The target is a response regulatory domain-containing protein from a Deltaproteobacteria bacterium.

Target sequence: MKPRWIVCEDGDEYLTRFSRFLGDRFEFTPASDLSGALAAAPGAQGLLLDLDFRRTDPARLVDESGAAQAQRAAGERARLSEVQGILILRALRSRGVRLPALLCADLDDAERTARLQSDLAPLEIVPGSEGVFAIAERMRRAAGE

Starting binder: SRARRIAARLARLLRRMHRLARILRKNRLSERQVRRLDRIHARLLARILRLRAEFVRAHGGGATYAQKVIDDAVINAAMNWRKYMRRRQ

In silico complex, binder last:
């Protein structure tokens, strides 16, 4: 039985890429917001998250407290969408979801990266350019293999 | 070897592709600036695809691990570019 990983993104780019190269070893379930990630979490072995969710319906974006609101100022919506992967993961952790997570992000700040990995553990932040086979090795280690 | 040298050149060009995508993602650019970046991206992608074809010939063909690594990198770079060019997909 293939381990199942949730792919949190605002489109299907990671799902398509990972299924193409890793579909024989892993099963992937897409999620485009916190609600989808929560629904997919039972029985999953891990999470892959993109950072930027600019294409997600603004009403489904969550803030720092994990709350979604139908009405926000446009600047606030833009700000939340640019870091949505972090906010989704934070909300998952606050609800007791402890699945290993990989966040594909270029944060350009080593101290911020280290703090996020510690605060939202188990978490590895990998560059957006990271190869799918290097990601697969991290997924294998996270599953205890 | 020739295949390893081609792979190194591909890696450098792919890093440039990722840098272009980051500029597109992190900045509020004018329409003119976006068109300029898109032209640079198109030229860079064309060079990458030609070098990939050279790598395949130099490496002896077939779907080796090294070839799969290069294919993933090309797909990742192209998909990231398309993602940031399109906002309502």
């Amino acid at each position: 039985m293939k381990p199942r990983w949730i792919v949190c993104e605002d489109g299907d780019e990671y799902l398509t890429r990972f299924s193409r190269f890793l579909g024989d070893r892993f099963e992937f379930t897409p999620a485009s917001d916190l609600s989808g990630a929560l629904a997919a979490a039972p029985g999953a072995q891990g999470l892959l998250l993109d950072l930027d969710f600019r294409r997600t319906d603004p009403a489904r974006l969550v803030d720092e407290s994990g709350a979604a609101q139908a009405q926000r100022a446009a600047g606030e919506r833009a700000r939340l969408s640019e870091v949505q992967g972090i906010l989704i993961l934070r909300a998952l952790r606050s609800r007791g979801v402890r699945l290993p997570a990989l966040l594909c992000a270029d944060l350009d700040d080593a101290e911020r990266t280290a703090r996020l990995q510690s605060d939202l553990a188990p978490l590895e932040i990998v560059p957006g350019s990271e190869g799918v086979f290097a990601i697969a090795e991290r997924m294998r280690r996270a599953a205890g293999e | 070897s020739r295949a390893r040298r081609i792979a190194a050149r591909l890696a450098r060009l792919l890093r440039r592709m990722h840098r272009l995508a980051r500029i597109l993602r992190k900045n509020r650019l004018s329409e003119r600036q976006v068109r300029r970046l898109d032209r640079i991206h198109a030229r860079l992608l064309a060079r990458i695809l030609r070098l990939r074809a050279e790598f395949v010939r130099a490496h002896g063909g077939g779907a080796t691990y090294a070839q799969k690594v290069i294919d993933d990198a090309v797909i990742n770079a192209a998909m990231n570019w398309r993602k940031y060019m399109r906002r309502r997909q």

Every structure here, and the effect of every sequence change, was computed rather than measured.

## Variant 1: helices 1 and 3

We began with K26R/K68Y/V69R/N76F, and the predicted interface was far less stable. In the starting binder, Lys26 had paired with the target's Asp108, while Lys68 and Val69 rested on its Phe133. Binder Asn76 had hydrogen-bonded to target Arg17 and the Gly128 backbone, which a phenylalanine side chain cannot do. The variant could not be placed reliably, and no single mutation could be blamed.

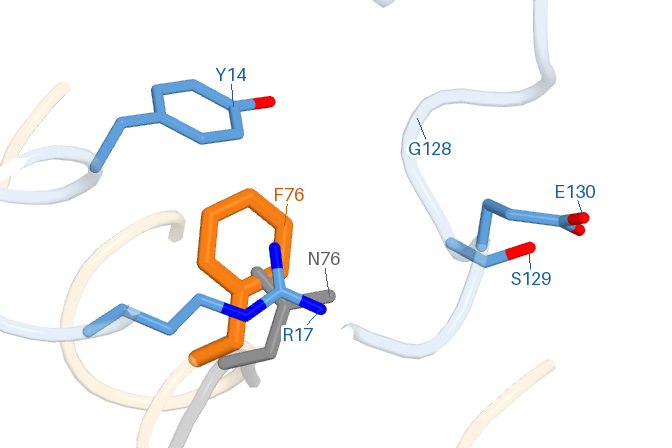
N76F near target Tyr14, Arg17 and Gly128, with the old side chain gray, the new one orange and target residues blue. Only one of the repeated predictions is pictured each time, with dashes for its possible hydrogen bonds; the text follows the consensus of the predictions, so the two can differ.

## Variant 2: position 26

With K26H, the modelled association was on par with the parent, the best design so far. Binder Lys26 had formed a salt bridge with target Asp108 and a hydrogen bond to the Asp106 backbone. The shorter, mostly neutral histidine only grazed Asp108, so those bonds seemed dispensable. The starting design remained the parent.

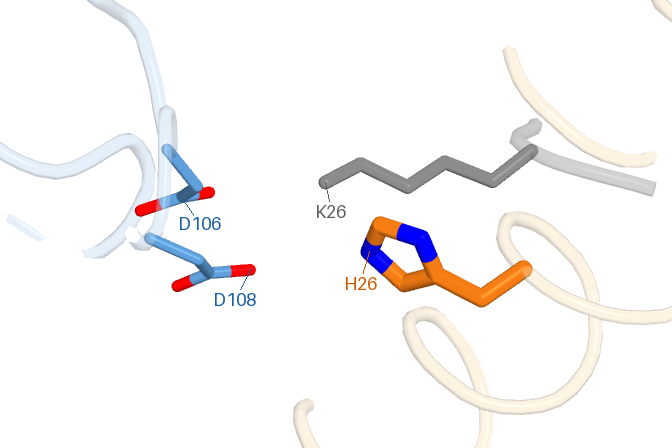
K26H with target Asp106 and Asp108.

## Variant 3: along helix 3

In Y65F/K68Q/D72H/I75G, the binder's predicted hold was much weaker, with no dependable pose. Binder Tyr65 and Lys68 had lain against target Phe133, and Ile75 against Arg20 and Phe21. Binder Asp72 had done more: it paired with target Arg17, touched Phe21 and Val132, and hydrogen-bonded to the Val132 backbone. Histidine lacks that negative charge, and glycine gives up packing and tends to loosen a helix. Either could have contributed.

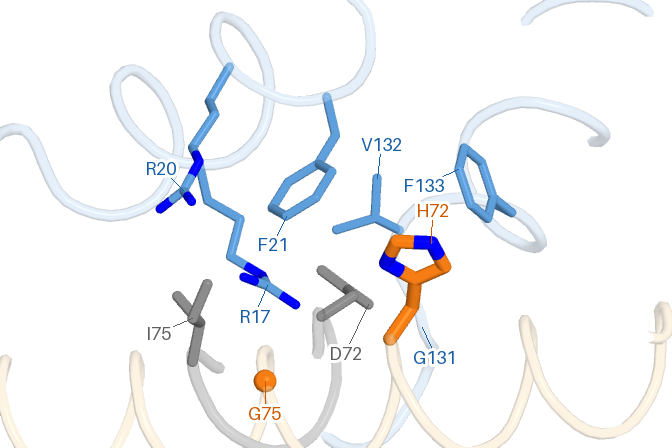
D72H and I75G with target Arg17, Arg20, Phe21 and Val132.

## Variant 4: positions 75 and 86

Once I75V/R86K was made, the computed interaction was strengthened. The binder's smaller Val75 kept the contact with target Phe21 and lay against Arg17 instead of Arg20. Binder Arg86 had sat close to the like-charged target Arg55, which Lys86 scarcely reached. A better fit or less repulsion could explain the gain, and both mutations were carried into the new parent.

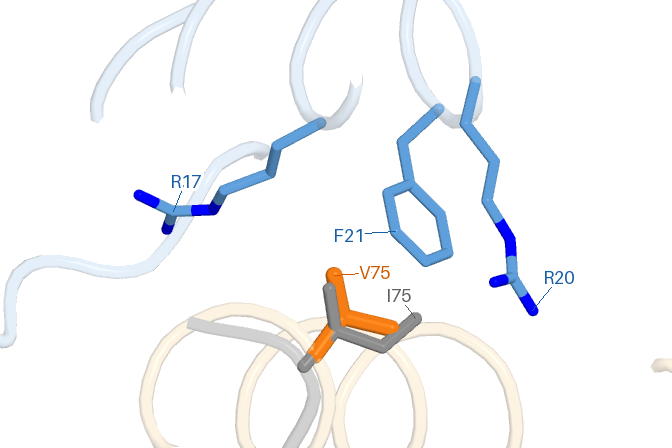
I75V with target Arg17, Arg20 and Phe21.

## Variant 5: positions 26 and 72

After K26R/D72F, the modelled interface was far less stable. The binder's Phe72 packed against target Arg17, Phe21, Gly131 and Val132, but the aspartate's salt bridge and backbone hydrogen bond were gone. Binder Arg26 also gave up the pairing with target Asp108. Since histidine had been tolerated at 26, position 72 was the likelier cause.

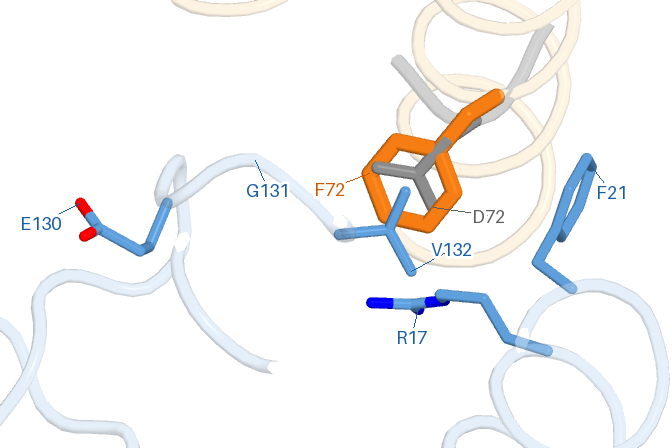
D72F with target Arg17, Phe21, Gly131 and Val132.

## Variant 6: positions 25 and 75

For R25Q/V75R, the predicted association was strongly disfavored relative to the parent, and the binder adopted a different pose. Its residue 25, once skimming target Arg54 and Asp106, now met Glu13. Its residue 75 left target Arg17 and Phe21 and merely brushed Phe133. A long, positive side chain probably fitted poorly beside Arg17, though it was not tested alone.

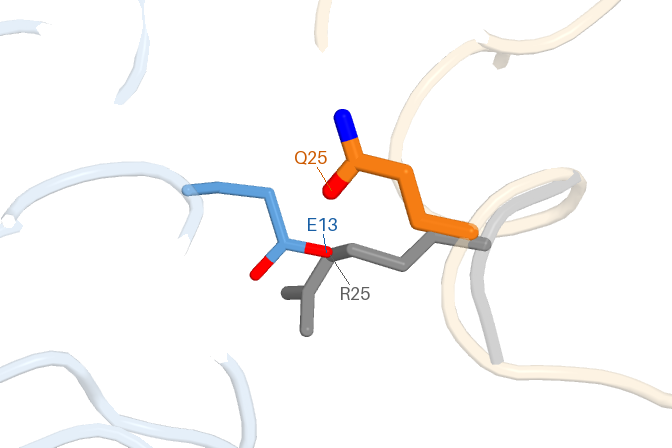
R25Q with target Glu13, the old binder laid onto the new pose.

## Variant 7: position 76

In the N76D variant, the computed hold was much weaker, and no reliable pose emerged. You might have expected an aspartate to welcome the target's Arg17. But binder Asn76 had also bonded to the target's Gly128 backbone, plausibly by donating a hydrogen from its amide. Aspartate has almost the same shape but cannot donate that bond, and neither could the earlier phenylalanine.

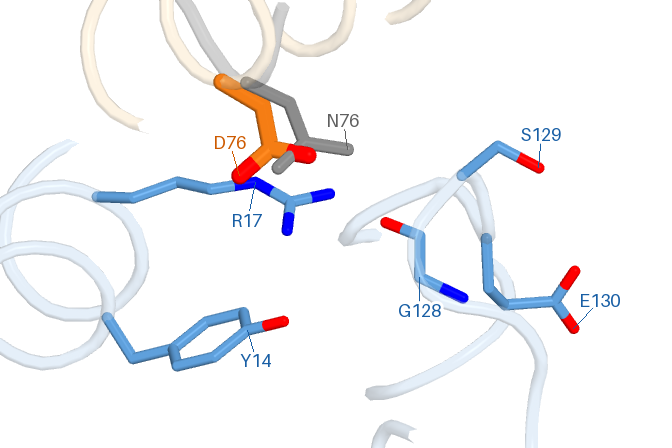
N76D with target Tyr14, Arg17 and Gly128, the variant laid onto the earlier design's pose.

## Variant 8: positions 22 and 72

Once R22A/D72E was made, the predicted interaction was badly undermined. Alanine removed binder Arg22's salt bridges to target Asp106 and Asp108. Binder Glu72 kept the bonds to target Arg17 and Val132, but elsewhere Asn76 lost its bond to target Gly128 and Tyr65 left target Phe133. The longer acid may have nudged helix 3 out of place, or the loss of Arg22 may have been responsible.

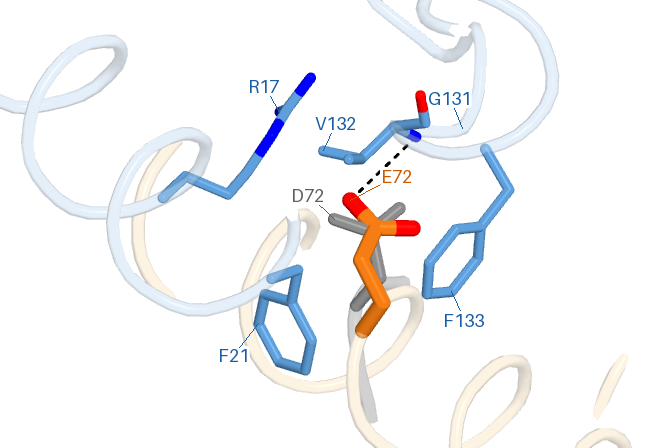
D72E with target Arg17, Phe21, Val132 and Phe133.

## Variant 9: positions 22 and 72 again

After R22E/D72F, the computed interface was far less stable. Binder Glu22 put a negative charge beside target Asp106, turning attraction into likely repulsion. Binder Phe72 again traded polar bonds for packing, now reaching target Phe18 as well. A new hydrogen bond from binder Asn80 to target Arg17 apparently did not compensate.

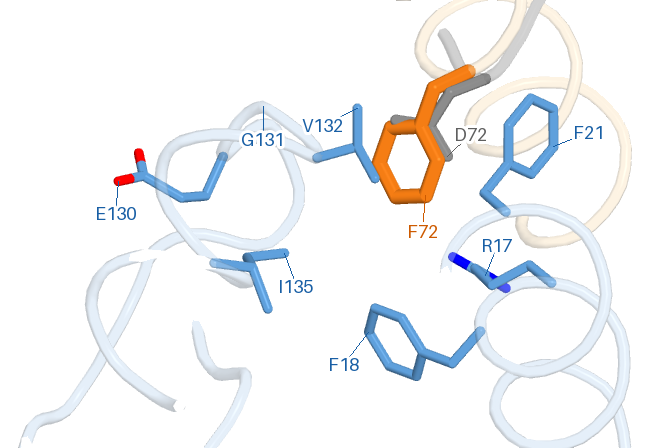
D72F with target Arg17, Phe18, Phe21 and Val132.

## Variant 10: positions 18, 71, 72 and 86

For H18D/D71N/D72G/K86Y, the modelled association was heavily disfavored, and the binder's placement was uncertain. In the parent, His18 had touched target Ser129, Asp71 had leaned on target Phe21, and Lys86 had made little contact. The variant removed both neighboring acids from helix 3, including the partner of target Arg17. That was a plausible cause, but only one among several.

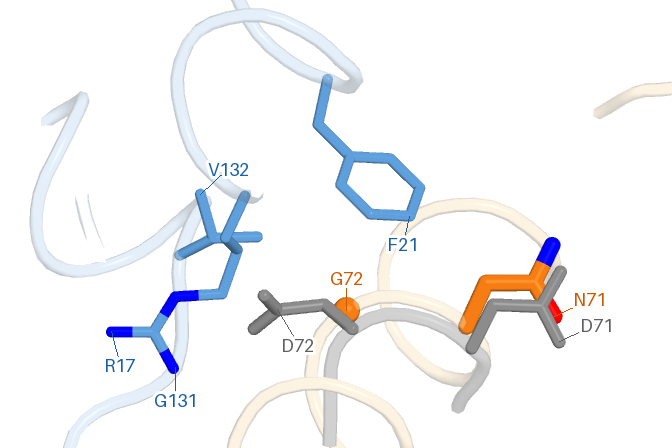
D72G and D71N with target Arg17, Phe21, Gly131 and Val132.

## Variant 11: helix 3 and its end

In V69F/D72L/V75L/R87N, the predicted hold was much weaker, again without a trustworthy pose. Larger hydrophobic residues replaced the binder valines against target Phe133 and Phe21, and leucine replaced the charged Asp72. In the parent, binder Arg87 had formed salt bridges with target Asp10 and Asp50 and a hydrogen bond to the Asp52 backbone. A short, neutral asparagine was unlikely to serve that acidic pocket.

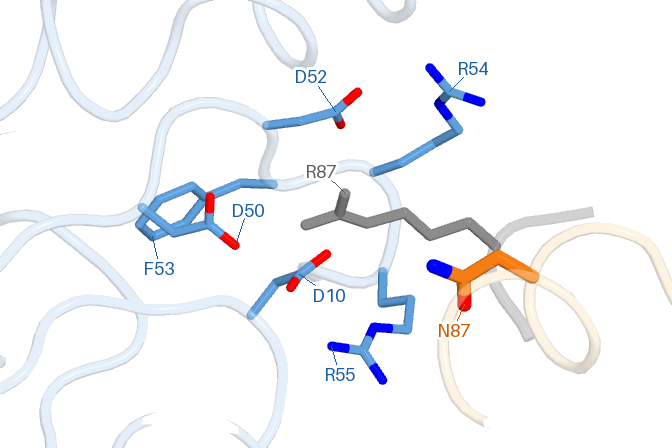
R87N with target Asp10, Asp50 and Asp52, the variant laid onto the earlier design's pose.

## Variant 12: position 84

Once Y84Q was made, the modelled interaction was strengthened. Neither tyrosine nor glutamine at this helix 3 position in the binder made steady contact with the target, so the contacts did not explain the gain. Gln84 joined Val75 and Lys86 in the new parent.

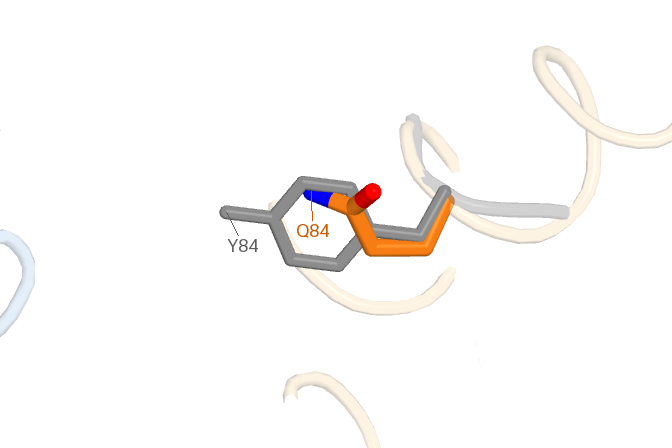
Y84Q, with no target residue close enough to be drawn.

## Variant 13: positions 25, 65, 69 and 72

After R25H/Y65R/V69I/D72V, the predicted interface was far less stable, and the pose was unresolved. Binder Arg25 had been peripheral, but Tyr65 and Val69 had both covered target Phe133. Valine at binder position 72 could offer no charge to target Arg17. That echoed the earlier losses there, although the altered packing might also have mattered.

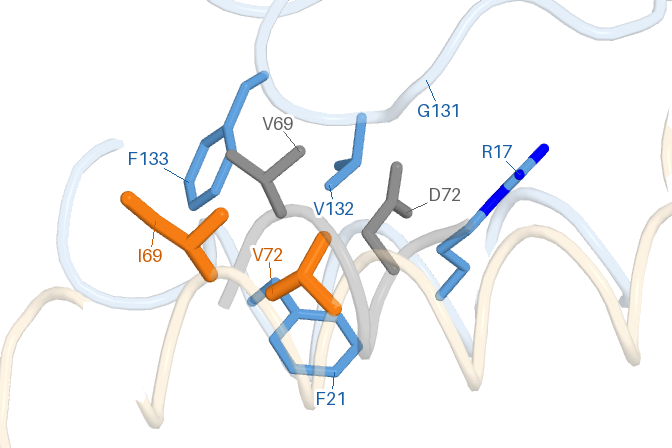
D72V and V69I with target Arg17, Phe21, Val132 and Phe133.

## Variant 14: position 71

For D71V, the computed association was strongly disfavored relative to the parent. Binder Asp71 had rested on target Phe21, so a hydrophobic replacement might have looked attractive. Yet valine left Phe21 and only skimmed Phe133, while binder Lys86 came close to the like-charged target Arg55. Perhaps the acid had helped orient the helix on this arginine-rich surface.

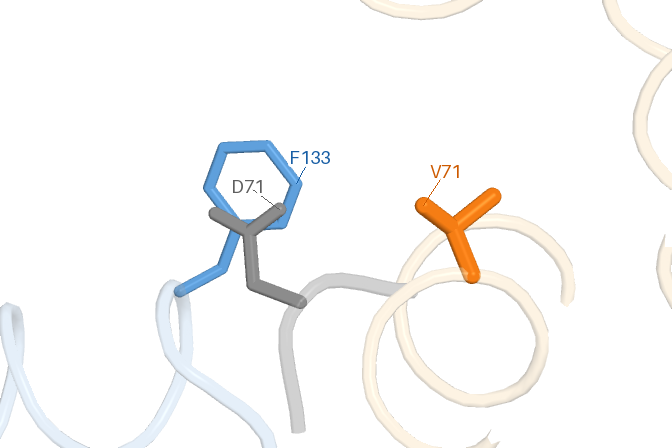
D71V with target Phe133, the old binder laid onto the new pose.

## Variant 15: positions 68, 80, 81 and 86

In K68R/N80Q/W81F/K86R, the binder's predicted hold was stronger. Its Gln80 hydrogen-bonded to target Tyr14, where the shorter asparagine had made no steady contact. Its restored Arg86 formed a salt bridge with target Glu13, despite nearing Arg55 again. Binder Arg68 stayed on target Phe133, though close to the target's positive Arg25, and position 81 had no lasting contact before or after. The new polar bonds offered a reasonable explanation, but neither was isolated. The whole set was carried forward.

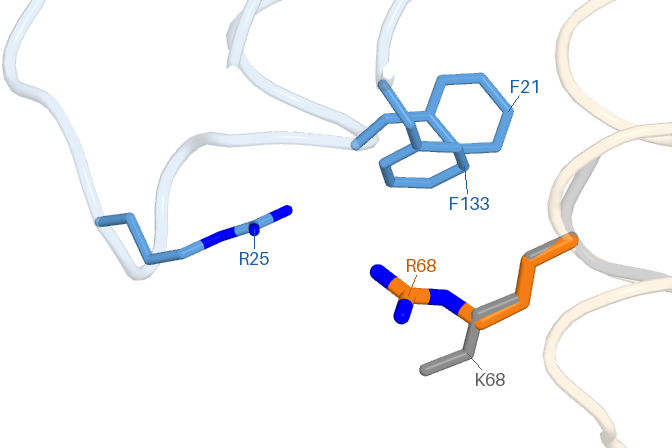
K68R with target Phe21, Arg25 and Phe133.

## Variant 16: positions 75 and 83

Once V75T/K83E was made, the predicted interaction was undermined and the pose changed. Binder Val75 had packed on target Phe21, while Lys83 had touched target Glu13 and paired with Asp50. Neither replacement kept a steady contact. Threonine made a hydrophobic contact more polar, and glutamate reversed a charge facing acids, so either could have been costly.

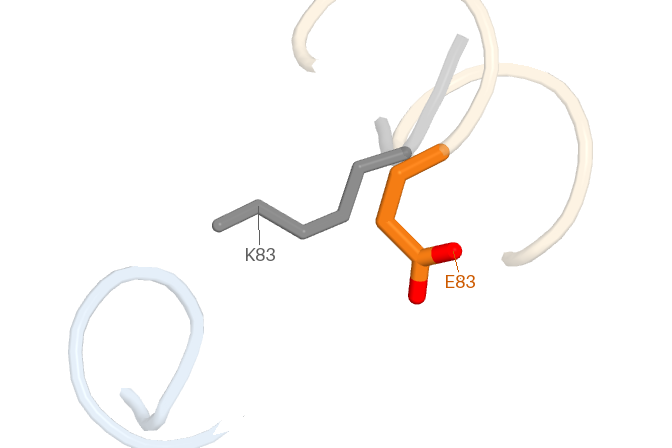
K83E, the old binder laid onto the new pose, with no target residue close enough to be drawn.

## Variant 17: position 71 again

After D71E, the modelled interface was about as stable as before. Binder Glu71 stayed against target Phe21 and added a salt bridge to Arg20, without a clear benefit. Set beside the valine result, this suggested that an acid of either length suited the position. The parent kept Asp71.

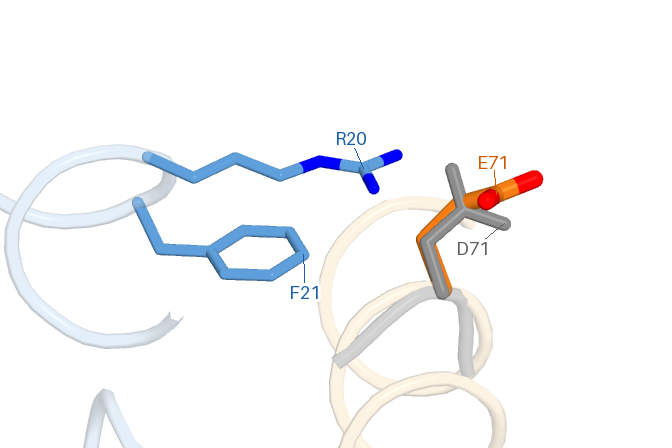
D71E with target Arg20 and Phe21.

## What this target wants

The best design was variant 15, predicted to bind far better than the start, with a confidently modelled interface. It carried K68R/I75V/N80Q/W81F/Y84Q, with position 86 back at its original arginine.

Final binder: SRARRIAARLARLLRRMHRLARILRKNRLSERQVRRLDRIHARLLARILRLRAEFVRAHGGGATYAQRVIDDAVVNAAMQFRKQMRRRQ

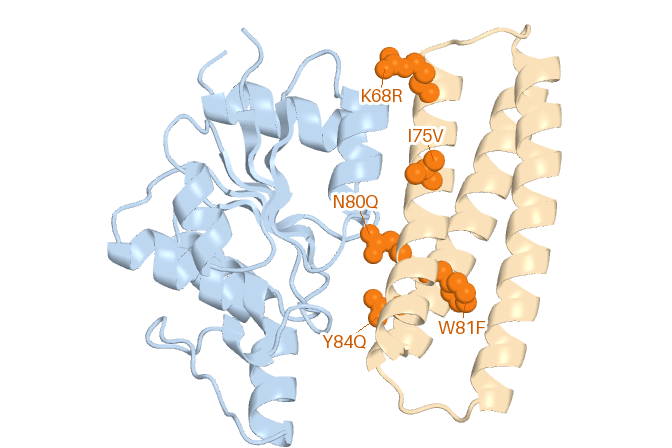
The final complex, with the target pale blue, the binder pale orange and side chains that differ from the start as orange spheres.

So what did the predictions favor? Helix 3 of the binder carried most of the interface, with Asp72 and Asn76 meeting the target's Arg17 and backbone. Even aspartate at 76 fared far worse. So did every variant that replaced Asp72, although each carried other mutations too.

Around that polar center, the favored binder had Tyr65, Arg68 and Val69 against target Phe133, and an acid at 71 and a small hydrophobic residue at 75 against target Phe21. Farther along, it had Met79 on target Glu13 and Arg17, Gln80 reaching target Tyr14, and positive side chains at 83, 86 and 87 facing target Asp10, Glu13 and Asp50. Glutamine was preferred to tyrosine at 84, for no visible reason. On helix 1, position 26 tolerated histidine, while the value of Arg22 remained unsettled.

The predictions argued against trading the polar residues at 71, 72 and 76 for hydrophobic ones and, more tentatively, against arginine at 75 or acids facing the target's acidic patches.